# Editing an antibody Fv against a carboxymuconolactone decarboxylase family protein

Target, from Alphaproteobacteria: MARYREITLAEMTPDQRRVHDLIVAGRRGRFGGPFQLLIRAPEICEHAAKLGEHLRWGTSLPDRLSELAIVTTAQFWRAQYEWYAHAPLAEKAGVPAAAIEAIRRGDTPSFELKDEALVYRVCTDLFKTRRLSDTTFNEAVTTLGETGLTEVIAIIGYYTLIGNILNVFRVAVPEGTTPPFPE

Starting Fv, with heavy (H:) and light (L:) chains each numbered sequentially: VH: QVQLVQSGAEVKKPGASVKVSCKASGYTFTDYRINWVRQATGQGLEWMGWMYVEYGVTGYAQKFQGRVTMTRNTSISTAYMELSSLRSEDTAVYYCAREKLGNENDDDFRMDVWGQGTTVTVSS VL: QSVLTQPPSVSAAPGQKVTISCSGSSSLMNKNDVYWYQQLPGTAPKLLIYSNSNRPSGIPDRFSGSKSGTSATLGITGLQTGDEADYYCGTVGGLPFVTTVFGGGTKLTVL

Predicted starting complex, target first:
Amino acid sequence: MARYREITLAEMTPDQRRVHDLIVAGRRGRFGGPFQLLIRAPEICEHAAKLGEHLRWGTSLPDRLSELAIVTTAQFWRAQYEWYAHAPLAEKAGVPAAAIEAIRRGDTPSFELKDEALVYRVCTDLFKTRRLSDTTFNEAVTTLGETGLTEVIAIIGYYTLIGNILNVFRVAVPEGTTPPFPE
Amino acid sequence: QVQLVQSGAEVKKPGASVKVSCKASGYTFTDYRINWVRQATGQGLEWMGWMYVEYGVTGYAQKFQGRVTMTRNTSISTAYMELSSLRSEDTAVYYCAREKLGNENDDDFRMDVWGQGTTVTVSS
Amino acid sequence: QSVLTQPPSVSAAPGQKVTISCSGSSSLMNKNDVYWYQQLPGTAPKLLIYSNSNRPSGIPDRFSGSKSGTSATLGITGLQTGDEADYYCGTVGGLPFVTTVFGGGTKLTVL
């Protein structure tokens, strides 16, 4: 059961309305999902919206690698809405459907592409050990560059923040949709 | 049936303003954005801006910033585009188009229904 | 000059196949989907392809779209005289704000 009520436009304070309008004018073109919760803290909401917009549409990464990092992060946190939103985007971006399903189940996916395997390993090593080994770090810099690695790490951290918001407030997938993870 | 019906042709002198209307029917007007796109004779399509109908939020192409205003009246399901300080190069057909928005797991944006067009002629 | 580049014209005989290209910068094309519009003579544009390759209801499967790298392609097979039109690619792009960009258009002649 959700722990929040949606805030209507009529109920918004001037600061909430300003941030709402910024979000709908931005690349997302809509207001909803985690921003329904974040709008309770409009300054945080504004910074999160701008950072997330850059992480979705402004990085040096191909969308395939960004979305792979996002769905891997969503599975780690068992964030139902985050997975629901991003698994279709990951498939559209070219992440193999079999790999997406393996990740959803908590299984180890197989990747033919070395950059996908690397990004997955960066995510899972960070979650498991809270560090990267020298070997993984050096491979990541060689494959992605320092900029690309920084962007992957930022994606992991950002979607951890979003996943925590979604999980604490119990944001559900839409009615009639099967939740991707057991409760 | 989903339909956008625009106001009739306009003839204007340089320096004047024109306001074109676009009346929507057959769908929930406030659930979409309305875009305005123009086309001079023998030329390509030129995007002018969009308006998010429910919120009244607009985004204008840089070329038209300061000259264009997009508004709506939701009680009669009508969008408006006003272009001021008209010049001869503003002579064109002006289209409104509704934009179907994506959702939380689909970031598609598409102009799926277009009005018939409104010819605006600017001549001295 | 358009930020999306299309050939100004293409032609082919009825029954044949034609492709129309659309190219742009990597920052635009790598982060945004490509859309295609058909404009029959004297009419408003009509959405033909969205999100690179999807057909709206009512568009026959002989129209196809794809995107690879910084180039998108509209393919039309089984050409008919009624396909004679102008074809525009477009994309949604731009940070910090969303804009729509059209290609310059391609005139298809069916000979």

All structures and binding changes were computed rather than measured.

## Trial 1: H:Glu104 to Pro, L:Pro96 to Gly

H:Glu104 lay against target Tyr81 and hydrogen-bonded to Tyr84; L:Pro96 grazed target Gly26 and Glu53. With both edits in place, predicted binding rose, making this variant the template for further edits.

H:Pro104 kept only the Tyr81 contact, but L:Gly96 formed a backbone hydrogen bond to target Glu53, perhaps through glycine's flexibility.

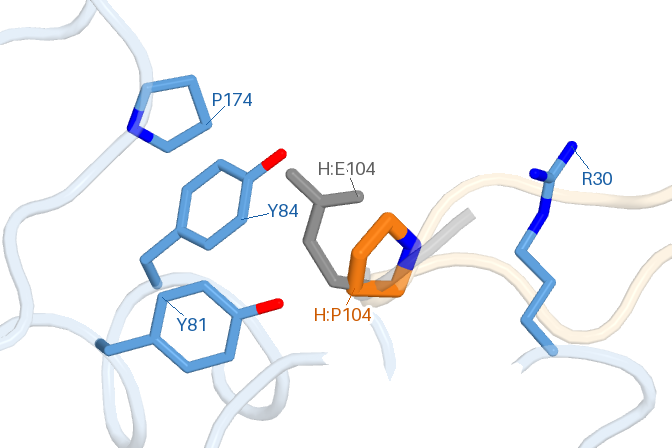
H:Glu104 to Pro (old side chain gray, new orange) near target Arg30, Tyr81 and Tyr84 (blue). Throughout, dashed lines are the polar contacts of just the one model drawn; the description keeps to bonds found in a majority of the models.

## Trial 2: H:Arg33 to Tyr, L:Lys31 to Asn, L:Gly94 to Trp

H:Arg33 hydrogen-bonded to target Val24's backbone, L:Lys31 engaged target Trp57, Thr59, Leu61 and Asp63, and L:Gly94 brushed target Arg27. The variant was predicted to bind far less strongly than the template.

No reliable complex emerged. Possibly the short, neutral asparagine could not replace lysine's salt bridge to Asp63.

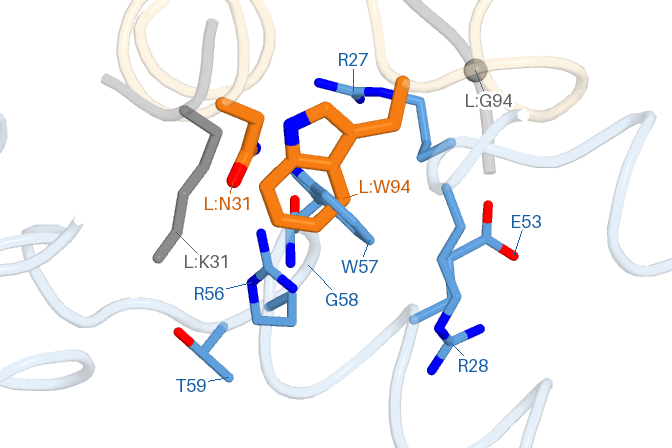
L:Lys31 to Asn and L:Gly94 to Trp, overlaid on the template's pose near target Arg27, Trp57 and Thr59.

## Trial 3: H:Tyr55 to Thr, H:Leu101 to Gln, H:Gly102 to Tyr

H:Tyr55 nestled against target Leu9, His20 and Val24. H:Leu101 skimmed target Gly29 and Arg30, and H:Gly102's backbone hydrogen-bonded to the latter. The computed binding call was a loss.

That bond disappeared, and H:Thr55 merely grazed target Arg17, probably being too short to cover the tyrosine's patch.

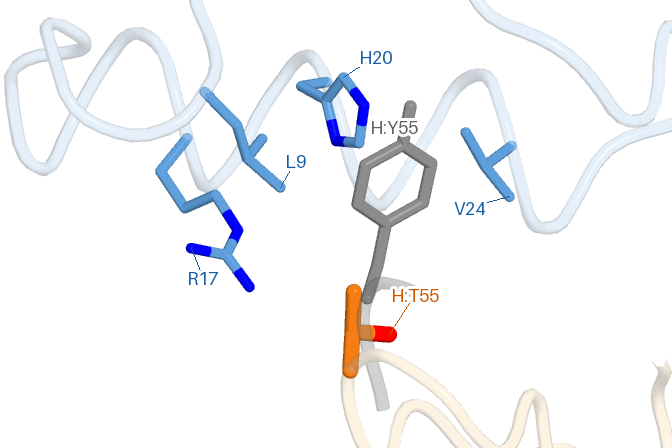
H:Tyr55 to Thr near target Leu9, Arg17, His20 and Val24.

## Trial 4: H:Tyr55 to Asn, L:Gly94 to Lys, L:Gly96 to Ala

H:Tyr55 covered that same patch, while L:Gly94 bordered target Arg27 and L:Gly96 bonded to target Glu53. Introduced into the template, the edits produced a large predicted loss in binding.

H:Asn55 hydrogen-bonded to target Asp21, likely a poor exchange for aromatic packing. Neither light-chain replacement held a contact.

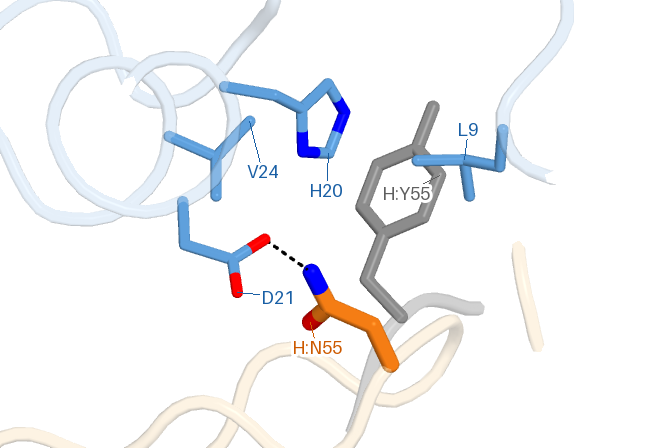
H:Tyr55 to Asn near target Leu9, His20, Asp21 and Val24.

## Trial 5: H:Arg33 to Trp, H:Tyr52 to Phe, H:Pro104 to Leu

H:Arg33 and H:Tyr52 hydrogen-bonded to the target backbone at Val24 and Gly29, respectively; H:Pro104 met target Tyr81. Once the edits were in, expected affinity was far lower.

The variant could not be reliably positioned. Removing two hydrogen-bonding groups together may have contributed.

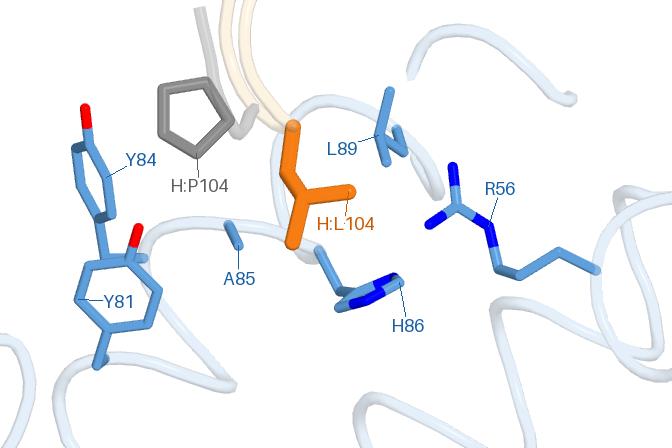
H:Pro104 to Leu, overlaid on the template's pose near target Tyr81 and Tyr84.

## Trial 6: L:Asn30 to Asp, L:Gly94 to His

L:Asn30 lightly touched target Asp63, as L:Gly94 did target Arg27. For this pair, modelled binding got worse.

L:His94 leaned on target Arg27 and hydrogen-bonded to Glu53, but L:Lys31 lost target Thr59. Repulsion between the two aspartates, or histidine's bulk, may have shifted the lysine's loop.

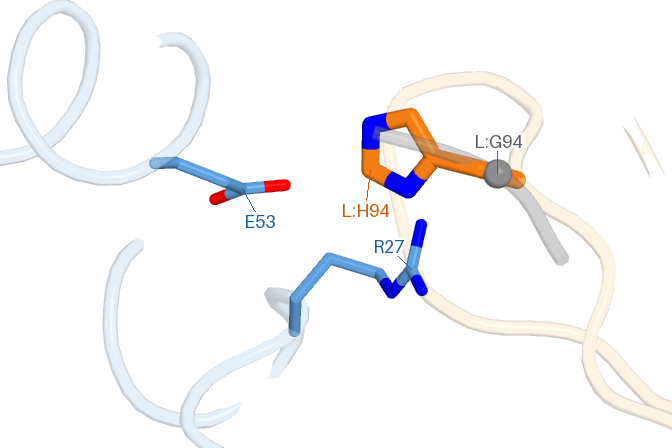
L:Gly94 to His near target Arg27 and Glu53.

## Trial 7: H:Tyr55 to Leu, H:Asn105 to Trp

H:Tyr55 covered target Leu9, His20 and Val24; H:Asn105 fitted against target Tyr84, Ala85 and Pro88. With these replacements, predicted binding fell.

H:Leu55 no longer reached Leu9, and H:Trp105 made no lasting contact, perhaps being too large for that helical surface.

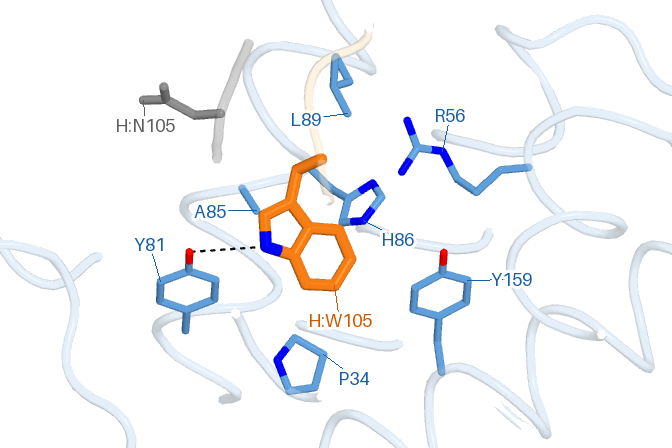
H:Asn105 to Trp near target Tyr81 and Ala85, with the template overlaid on the new pose.

## Trial 8: H:Trp50 to Arg, H:Asn103 to Thr

H:Trp50 rested on target Ala25; H:Asn103 had no consistent partner. The variant was predicted to bind more strongly and became the template.

H:Arg50 held no contact, and H:Thr103 only brushed target Arg30. The benefit may have been indirect, since H:Tyr52 settled against target Ala25 and Gly29.

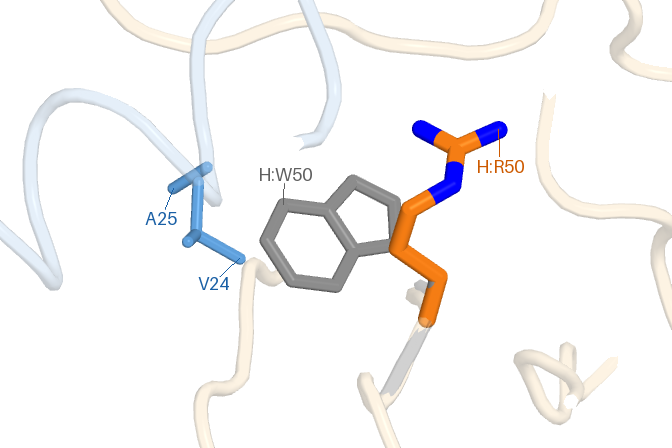
H:Trp50 to Arg near target Val24 and Ala25.

## Trial 9: H:Arg50 to Trp, H:Gly102 to Pro, L:Phe97 to Pro

H:Arg50 lacked a target partner, H:Gly102 grazed target Arg30, and L:Phe97 skimmed target Ala25 and Gly26. The computed binding call was a gain, and all three edits entered the template.

H:Trp50 regained Ala25, H:Pro102 pressed against target Arg28 and Gly29, and L:Pro97 stayed peripheral. H:Asp107 gained contacts with target Leu89 and Lys92. Proline restricts backbone motion, which may have steadied the binding loops.

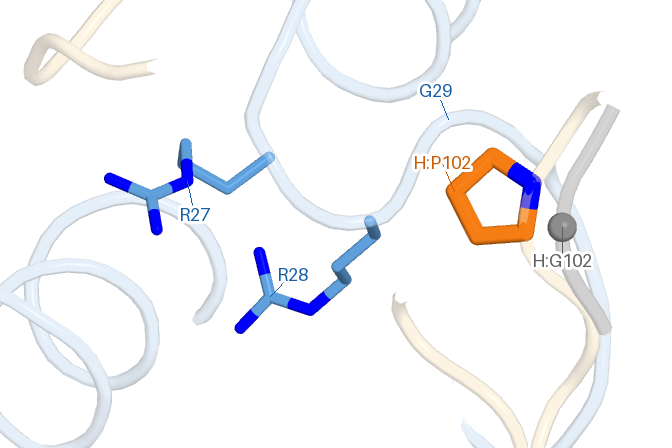
H:Gly102 to Pro near target Arg27, Arg28 and Gly29.

## Trial 10: L:Gly93 to Ser, L:Pro97 to Val

L:Gly93 just reached target Arg27, and L:Pro97 target Ala25. Introducing the edits produced essentially no change in predicted binding, so the template stayed.

L:Ser93 held no contact and L:Val97 still grazed Ala25, suggesting that both positions contributed little directly.

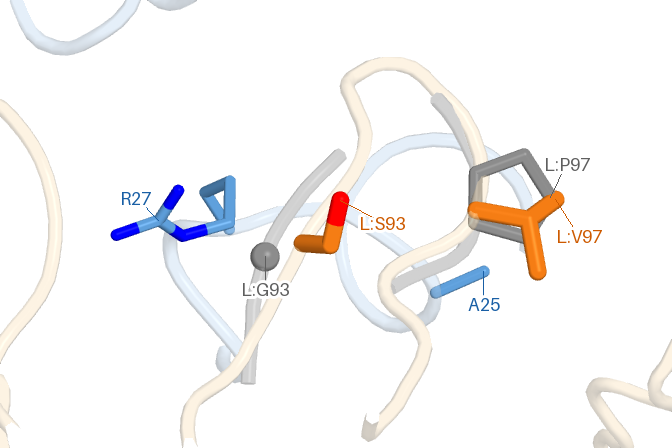
L:Pro97 to Val and L:Gly93 to Ser near target Ala25 and Arg27.

## Trial 11: H:Leu101 to Val, L:Leu95 to Glu

H:Leu101 brushed target Gly29; L:Leu95 lay against target Glu53 and Trp57. Once both were replaced, expected affinity was about unchanged, and neither edit was kept.

H:Val101 stayed marginal. L:Glu95 hydrogen-bonded to target His54, plausibly offsetting the lost packing.

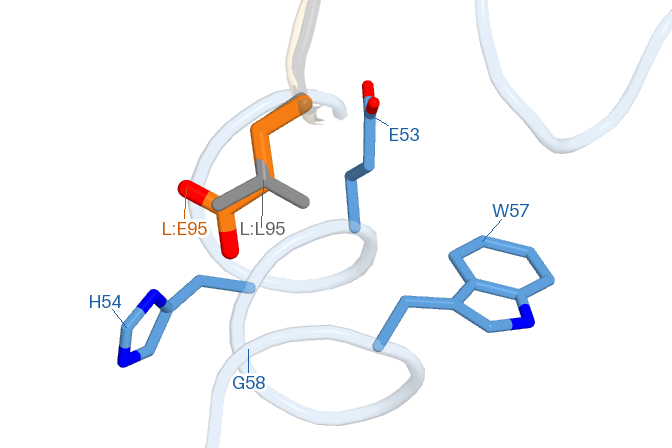
L:Leu95 to Glu near target Glu53, His54 and Trp57.

## Trial 12: H:Pro104 to Arg, H:Asp107 to Glu, L:Asp33 to Ile

H:Pro104 contacted target Arg30 and Tyr81, and both aspartates formed salt bridges with target Lys92. Here, modelled binding stayed roughly where it was, and the template stood.

H:Arg104 met target Tyr84, while L:Ile33 lost contact. The longer H:Glu107 paired with target Arg56, possibly compensating for the lost bridges.

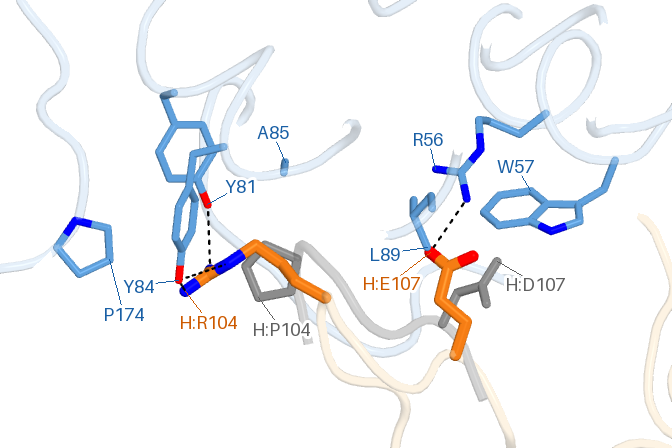
H:Pro104 to Arg and H:Asp107 to Glu near target Arg56, Tyr84 and Leu89.

## Trial 13: L:Asn32 to Pro, L:Val98 to Glu

L:Asn32 hydrogen-bonded to target Arg27. L:Val98 lay along target Gly26 and Arg27, bonding backbone to backbone with Ala25. With both edits in place, predicted binding fell sharply.

Neither replacement kept contact. Proline lacks asparagine's hydrogen-bonding side chain, and glutamate's charge probably suited valine's close-packed site poorly.

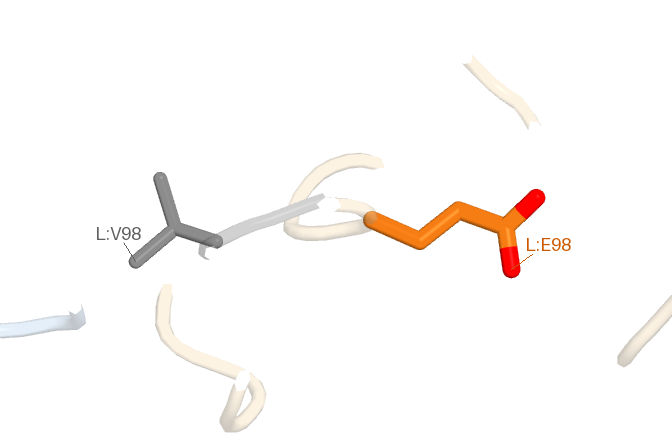
L:Val98 to Glu, with the template overlaid on the new pose and no target residue close enough to draw.

## Trial 14: H:Leu101 to Tyr, L:Ser51 to Asn

H:Leu101 skimmed target Gly29, and L:Ser51 target Lys92. The variant was predicted to bind less strongly than the template.

H:Tyr101 remained marginal and L:Asn51 lost contact, which explains little. H:Asp107 left target Leu89 and Lys92 for Arg27, suggesting an unfavorable loop rearrangement.

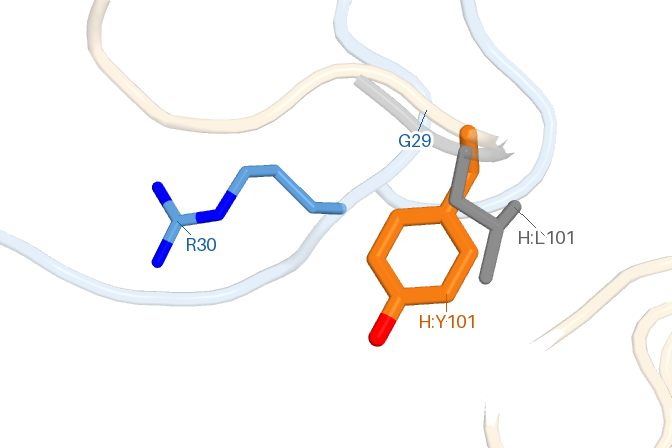
H:Leu101 to Tyr near target Gly29 and Arg30.

## Trial 15: L:Asp33 to Arg, L:Val98 to Gly

L:Asp33 paired with target Lys92; L:Val98 held target Ala25 through Arg27. The computed binding call was a loss.

L:Arg33 put a positive charge beside that lysine, and L:Gly98 only grazed Ala25. Repulsion and lost packing could both have contributed.

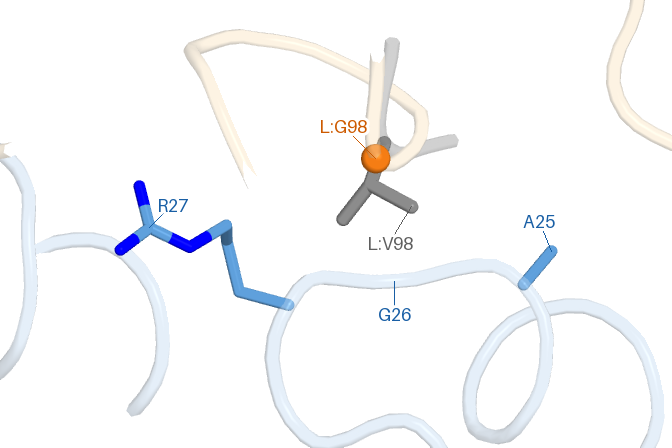
L:Val98 to Gly near target Ala25, Gly26 and Arg27.

## Trial 16: H:Pro104 to Trp, L:Gly96 to Lys

H:Pro104 touched target Arg30 and Tyr81; L:Gly96 hydrogen-bonded to target Glu53. Introduced into the template, the edits produced a predicted loss in binding.

H:Trp104 added target Phe31 and Gly32, but L:Lys96 lost the Glu53 bond, as alanine had. That position may leave little room for a side chain.

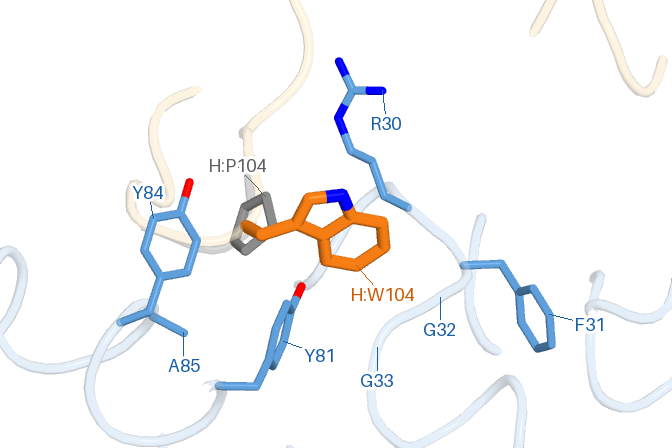
H:Pro104 to Trp near target Arg30, Phe31, Gly32 and Tyr81.

## The best design

The trial 9 variant ranked highest, with far better predicted binding than the start. It carried H:Gly102 to Pro, H:Asn103 to Thr, H:Glu104 to Pro, L:Pro96 to Gly and L:Phe97 to Pro, none of them tested alone.

Its sequence: VH: QVQLVQSGAEVKKPGASVKVSCKASGYTFTDYRINWVRQATGQGLEWMGWMYVEYGVTGYAQKFQGRVTMTRNTSISTAYMELSSLRSEDTAVYYCAREKLPTPNDDDFRMDVWGQGTTVTVSS VL: QSVLTQPPSVSAAPGQKVTISCSGSSSLMNKNDVYWYQQLPGTAPKLLIYSNSNRPSGIPDRFSGSKSGTSATLGITGLQTGDEADYYCGTVGGLGPVTTVFGGGTKLTVL

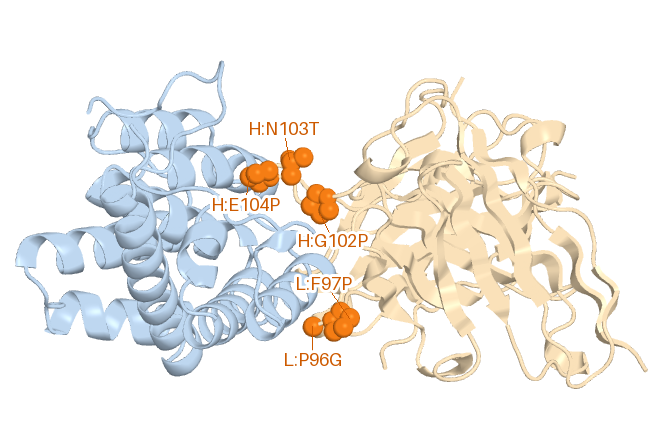
The final complex, with the target pale blue, the binder pale orange and side chains differing from the start as orange spheres.

## What this target wants

The predictions favor an aromatic ring at H:55 over target Leu9, His20 and Val24, and compact H:Asn105 against target Tyr84, Ala85 and Pro88. Along target Ala25 to Arg30, they favor nonpolar packing from L:Val98 and H:Pro102, with hydrogen bonds from H:Tyr52 and L:Asn32. They also favor glycine at L:96, positive L:Lys31 toward target Asp63, and acidic residues facing target Lys92 or Arg56.

Because edits came in groups, the cautions are tentative: avoid aromatics at H:33, bulk at L:94, shrinking H:Tyr55, removing L:Val98's packing, and placing positive charge beside target Lys92.